# Designing a minibinder for a Ruegeria arenilitoris sulfotransferase family protein

Target sequence: MPAKTCTFTVFRDPVERAYSHFLMLKGYIENGVDHPCLASEGDWASGDFADFIASADRNHLLRQLYMFSENFDVDEAVEAVSSLDQVGFLHELGNFLESAQALFSVDLPMRHENRSLSRKNLSAEDLAAFRPHFEPEYEMLTNIRERSG

Starting binder: DDYDFDFDDDDDDEFRLYFYITRQYIERFFGKSSEAVDAALREIKAQLREIADSGNVPIVRFKSDDDSRTITVTLHYFDPDNRKLITITIEEKR

Folding the sequences together gives this model.
Amino acid sequence: MPAKTCTFTVFRDPVERAYSHFLMLKGYIENGVDHPCLASEGDWASGDFADFIASADRNHLLRQLYMFSENFDVDEAVEAVSSLDQVGFLHELGNFLESAQALFSVDLPMRHENRSLSRKNLSAEDLAAFRPHFEPEYEMLTNIRERSG
Amino acid sequence: DDYDFDFDDDDDDEFRLYFYITRQYIERFFGKSSEAVDAALREIKAQLREIADSGNVPIVRFKSDDDSRTITVTLHYFDPDNRKLITITIEEKR
Repeated sequence: MPAKTCTFTVFRDPVERAYSHFLMLKGYIENGVDHPCLASEGDWASGDFADFIASADRNHLLRQLYMFSENFDVDEAVEAVSSLDQVGFLHELGNFLESAQALFSVDLPMRHENRSLSRKNLSAEDLAAFRPHFEPEYEMLTNIRERSG
Repeated sequence: DDYDFDFDDDDDDEFRLYFYITRQYIERFFGKSSEAVDAALREIKAQLREIADSGNVPIVRFKSDDDSRTITVTLHYFDPDNRKLITITIEEKR
């Protein structure tokens, strides 16, 4: 009988993902951790998050888009994502969980507890202020959502 | 339900979700735990944690084959410099 293949991914909010990357680098520097990534990325975390956004290479800043299009082409990326069996969004898991339970035969009682949202998260005001720097990724996510609807 | 118990307090919600789905898929396919399944799950957990800690988002692929009683789990992600592909294969012995 032929083998069965199932694929999935779950996207994060672009600003929040990049902020998490910034905090990781900042933590390595502040704690004196000699991590290999600091050779190429450490300078990006020498200031605040606004400095990180201005300094980081585009393929790091827009990593979720770059994963599906090395040309940062939204239409190309959306087409690539369409080949996956299941796509979710971390802050909008309801529809994904229903589809994933059917497709993967799993019980996903995942509750989106406030504790991850209460850790070193950007305020809603900060998210709105930084959002324009990530517009191509937001466009990609919007188009993916509309094709799923 | 142990998925919160198996994680550190500061583990990313995304990592938790990826590992929970992957564990459920593998355990349901094999129907029982075994030394091979447990070892593979520990490796998958470590890899998913490292991916999440680096700010990456993986594509997870399950390839299951009932005839050979095998699951291959592929974690495909794009670290800043290169595409990464991690493949973990689990086979149930008869």

The structures and binding effects described here may be plausible, but all are computed rather than measured.

## The binder's first strand and its neighbours

Problem: Binder Ile21 rests on the target's Phe8, Phe96 and Leu108, and binder Phe78 on Tyr66. What do the swaps I21V and F78H do?

Solution: The predicted effect is strongly negative, so the starting design remains the template. No reliable binding mode emerges. Lost hydrophobic surface at either site could be responsible.

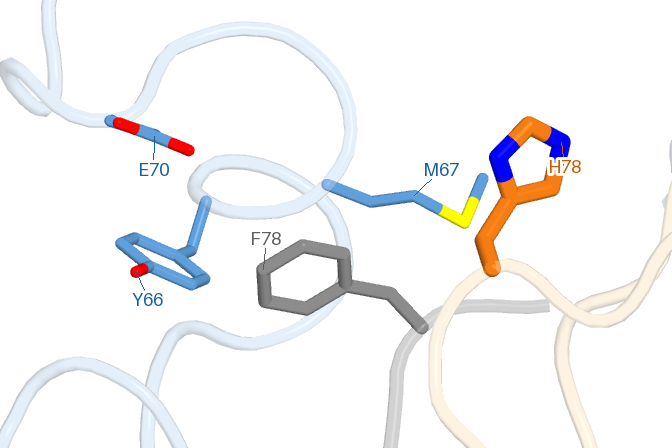
F78H beside target Tyr66, Met67 and Glu70, with the old side chain gray, the new one orange and target residues blue. Dashes in these pictures mark polar contacts in a single prediction; only those that persist from model to model count as bonds in the text.

Problem: Binder Asp9 grazes target Arg119, while binder Val60 pairs its backbone with target Phe8 and packs against it. How do D9E and V60S fare?

Solution: The candidate is dropped, with a strongly negative predicted effect and no dependable pose. Glutamate keeps the charge, so the likelier culprit is small, polar serine beside an aromatic ring.

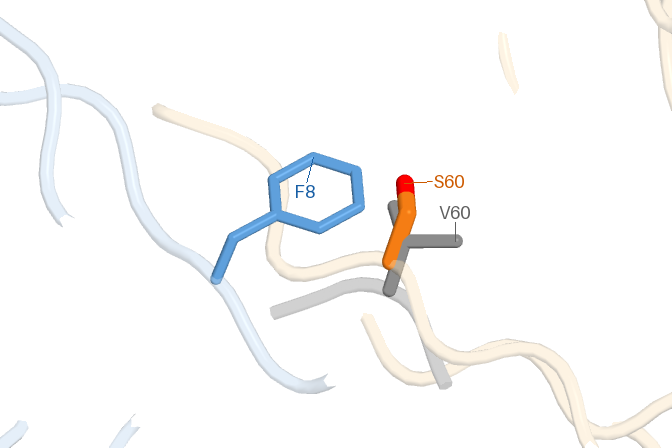
V60S beside target Phe8.

Problem: Binder Arg61 lies against target Thr5 and Thr7, and binder Asp67 hydrogen-bonds to the Met1 backbone. What follows from R61G and D67K?

Solution: The predicted effect is neutral, and the template stays. Glycine only brushes target Cys6 and Thr7, and lysine finds no lasting partner, suggesting that the original contacts contribute little.

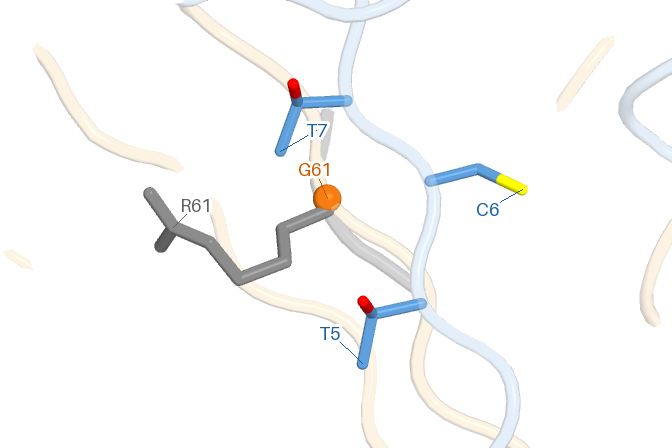
R61G with target Thr5, Cys6 and Thr7.

Problem: Binder Ile59 contacts target Met67 and Phe68. Binder Phe62 pairs its backbone with Cys6 and touches Phe8 and Phe104. What about I59L with F62V?

Solution: This pair has a negative predicted effect and is set aside. Leucine meets target Leu84 instead, while valine keeps only the backbone pairing. Binder Leu17 also loses target Val10 and Leu93. Poorer packing at either swapped position may explain the result.

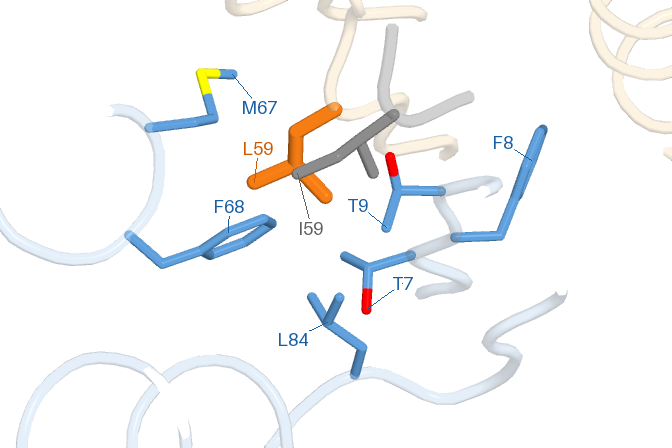
I59L among target Met67, Phe68 and Leu84.

Problem: Binder Leu17 touches target Val10 and Leu93. What happens when L17I accompanies F62Q, at the position facing target Phe8 and Phe104?

Solution: The predicted effect is strongly negative, leaving the template unchanged. The binder has no credible placement. A polar amide probably suits this aromatic patch poorly, though isoleucine may also strain the helix.

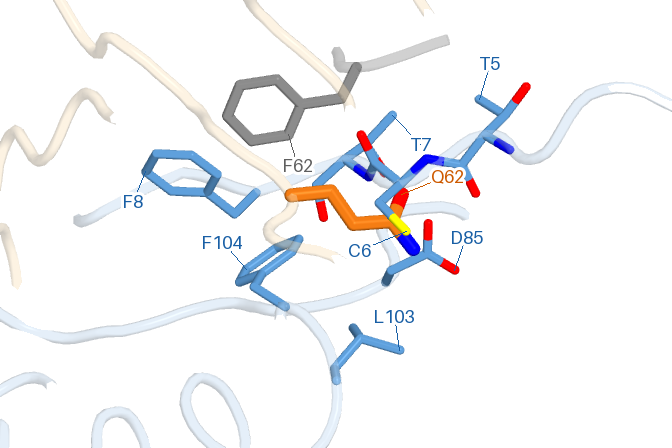
F62Q laid onto the template's pose, near target Cys6, Phe8 and Phe104.

Problem: Binder Tyr20 hydrogen-bonds to the target's Asp107 backbone and touches Leu108 and Pro109. How does Y20H fare with F62Y, again at the Phe8 and Phe104 patch?

Solution: With a strongly negative predicted effect, this candidate is discarded. Its pose is uncertain. Histidine may fall short of the old contacts, or the added hydroxyl at 62 may be costly to bury.

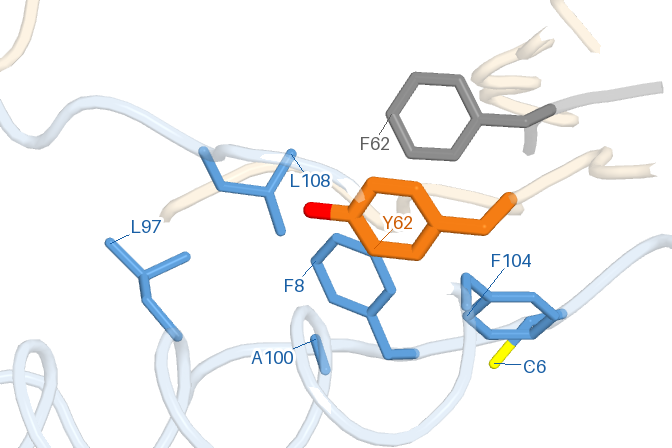
F62Y near target Cys6, Phe8 and Phe104.

Problem: Binder Tyr18 covers target Phe8, Thr9 and Val10, hydrogen-bonding to Thr9 and the Val10 backbone. What does Y18F do alongside F62L, which replaces the ring touching Phe8 and Phe104?

Solution: The template holds, as the predicted effect is neutral. Binder Phe18 retains the packing without the hydrogen bonds, and Leu62 keeps target Cys6 and Phe8 but loses Phe104. Either both swaps are tolerated or their effects cancel.

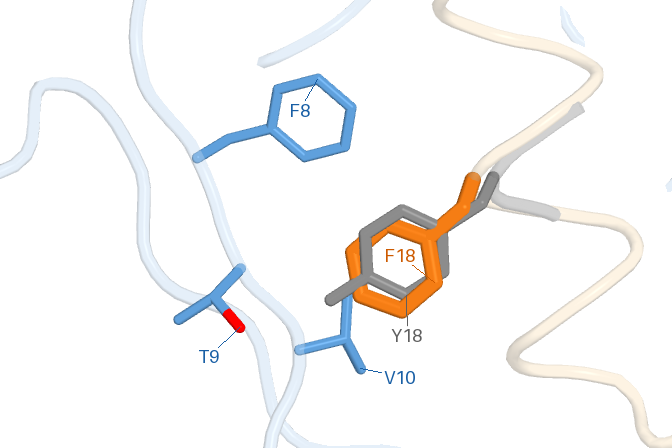
Y18F against target Phe8, Thr9 and Val10.

## Around target Phe8, Arg63 and Met67

Problem: Binder Pro80 sits against target His60. What results from P80G together with F62L at the Phe8 and Phe104 patch?

Solution: The predicted effect is positive, and this candidate becomes the template. Binder Leu62 again holds target Cys6 and Phe8. The Gly80 backbone hydrogen-bonds to target Arg63, and binder Ser54 and Asp81 gain hydrogen bonds to His21 and Asn59, respectively. Glycine's flexibility may let the loop settle closer, but neither swap is tested alone.

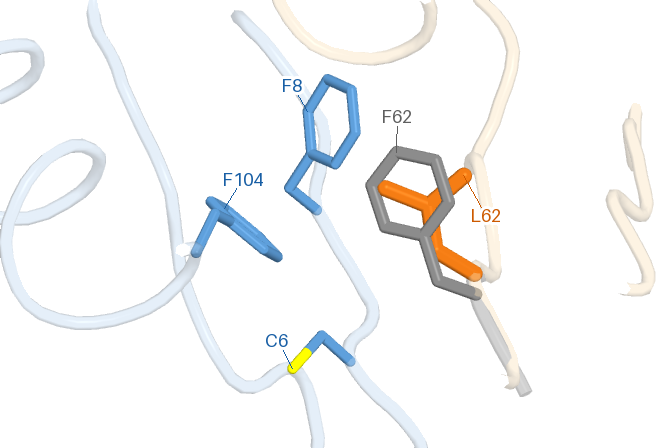
F62L with target Cys6, Phe8 and Phe104.

Problem: Binder Ile21 now touches target Phe8, Phe96, Phe104 and Leu108, while binder Asp53 skims Met24 and Tyr28. What do I21F and D53A bring?

Solution: A positive predicted effect makes this the new template, carrying all of F62L, P80G, I21F and D53A. Binder Phe21 lies against target Cys6, Phe8 and Gln86, and binder Tyr25 gains Cys6 packing and a hydrogen bond to the Lys4 backbone. Ala53 only grazes target Met24. The ring may cover the target's strands better, although removing the aspartate could also help.

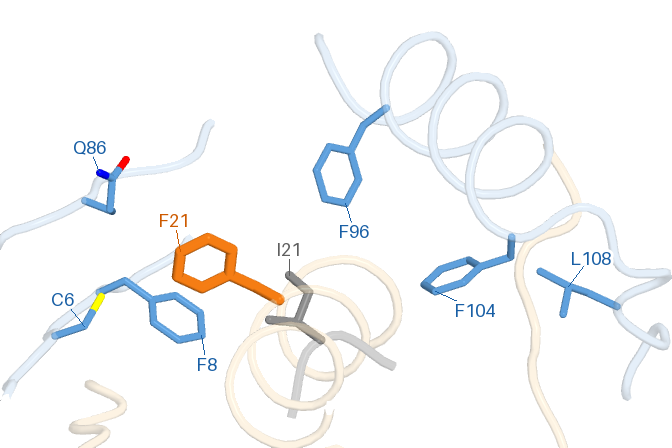
I21F with target Cys6, Phe8, Gln86, Phe96, Phe104 and Leu108.

Problem: Binder Ile59 rests on target Met67 and Phe68. Binder Arg83 forms a salt bridge with Glu70 and a hydrogen bond to the Met67 backbone. How do I59Y and R83T fare?

Solution: The predicted effect is strongly negative, and neither swap is kept. The binder shifts, with tyrosine meeting target Thr7 and Leu84 and threonine scarcely reaching Glu70. A poor fit at 59 and the lost salt bridge are both plausible causes.

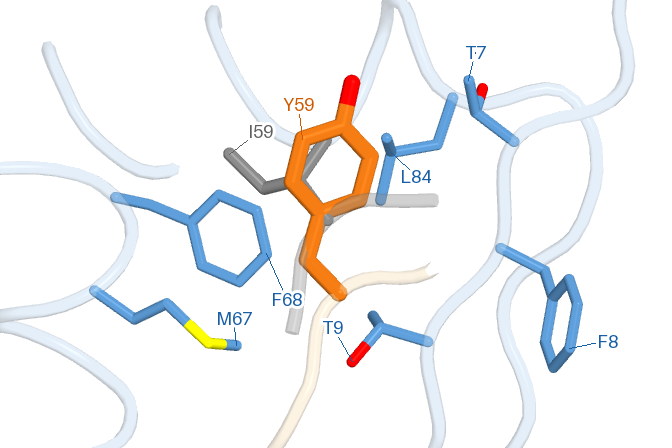
I59Y among target Thr7, Met67, Phe68 and Leu84.

Problem: Binder Val57 contacts target Gln64, near where binder Ile59 meets Met67 and Phe68. What about V57T with I59V?

Solution: Here the predicted effect is neutral, so the template stands. Threonine keeps target Gln64 and adds Phe11, while valine preserves Met67 and Phe68. Both are beta-branched like the residues they replace, which may conserve the fit.

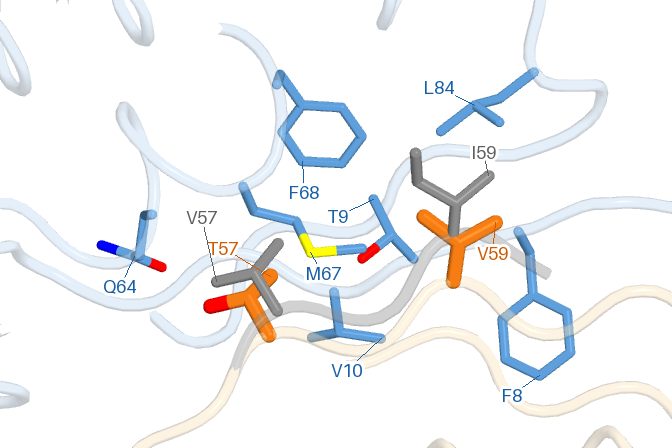
V57T and I59V near target Gln64, Met67 and Phe68.

## The target's N-terminus and Arg12 region

Problem: Binder Phe29 has no stable target partner, and binder Ser64 pairs its backbone with Lys4. What do F29Y and S64H change?

Solution: The predicted effect is neutral, and the swaps are left behind. Tyrosine reaches target Met1 and Pro2. Histidine keeps the pairing, packs against Pro2 and Lys4, and hydrogen-bonds to the Pro2 and Ala3 backbone. Contacts with a probably mobile chain end may be worth little.

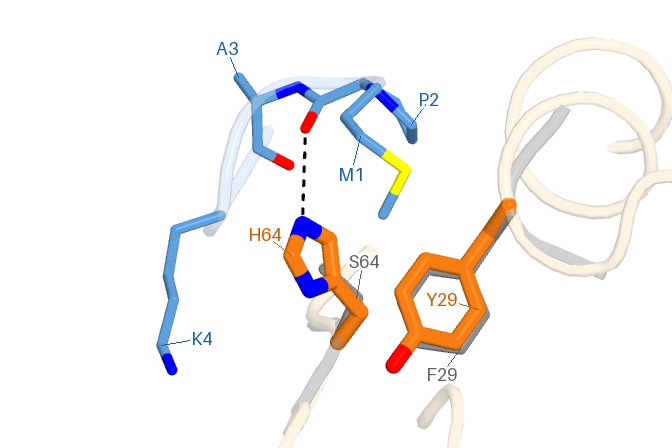
S64H and F29Y by target Met1 to Lys4, with the old binder laid onto the new pose.

Problem: Binder Glu14 packs against target Arg12 and forms a salt bridge with it, while binder Gln24 now lacks a steady contact. What follows from E14Q and Q24L?

Solution: The template remains, given a neutral predicted effect. In a shifted pose, glutamine still touches target Arg12 and hydrogen-bonds to the Val10 backbone, and leucine meets Phe104 and Leu108. Binder Asp12 takes over the salt bridge, perhaps compensating.

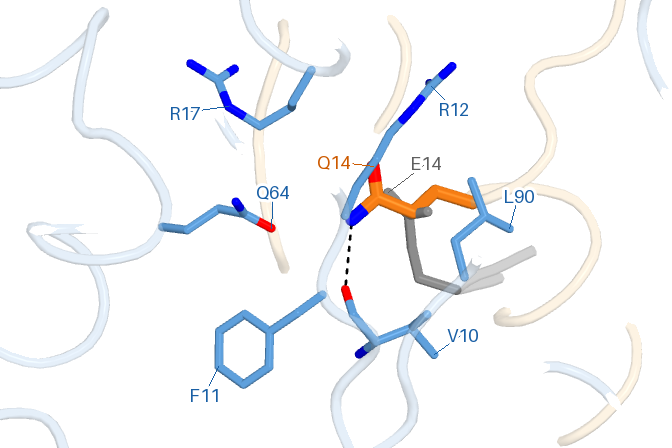
E14Q near target Val10 and Arg12.

Problem: Binder Leu17 now touches only target Val10. What if L17A joins E14Q at the Arg12 salt bridge?

Solution: The predicted effect is neutral, with no change of template. The pose moves, alanine contacts target Val10 and Leu93, and binder Gln14 and Asp12 behave as in the previous candidate. Position 17 apparently needs little bulk here.

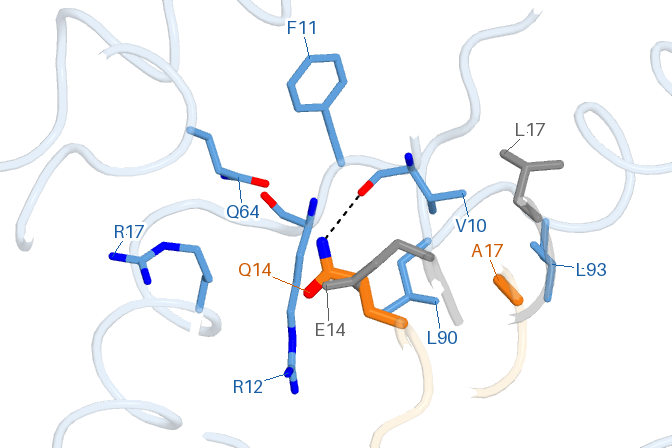
E14Q and L17A near target Val10, Arg12 and Leu93.

Problem: Binder Phe5 makes no persistent target contact, and binder Asp10 just brushes Arg115 and Arg119. How do F5Y and D10E fare?

Solution: These swaps are not adopted, their predicted effect being neutral. Tyrosine finds no partner and glutamate only skims target Arg115, so both probably lie too far out to matter.

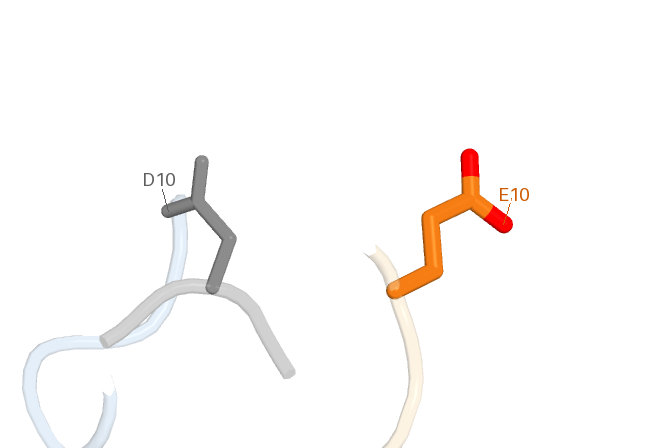
D10E, with the old binder laid onto the new pose and no target residue close enough to draw.

## What the target wants

The best design carries I21F, D53A, F62L and P80G. Its predicted binding is far better than the start's, with a confidently modelled interface.

Final binder: DDYDFDFDDDDDDEFRLYFYFTRQYIERFFGKSSEAVDAALREIKAQLREIAASGNVPIVRLKSDDDSRTITVTLHYFDGDNRKLITITIEEKR

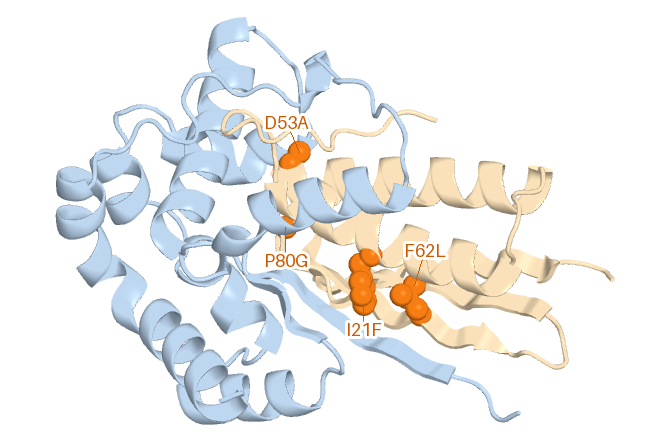
The final complex, with the target pale blue, the binder pale orange and the changed side chains as orange spheres.

The predictions favor a binder strand whose positions 60, 62 and 64 pair with the backbone of target Phe8, Cys6 and Lys4. Around target Phe8 they favor nonpolar cover: an aromatic ring at binder 18, phenylalanine at 21, valine at 60 and leucine at 62. Against target Met67 and Phe68, isoleucine or valine suits binder 59. The best design also has Phe78 on target Tyr66, Gly80 beside Arg63 and Arg83 paired with Glu70.

The predictions argue against polar groups at binder 60 or 62, valine at 21 or 62, and leucine or tyrosine at 59, though each was tested only with a second swap. Extra contacts at the target's N-terminus bring no predicted gain.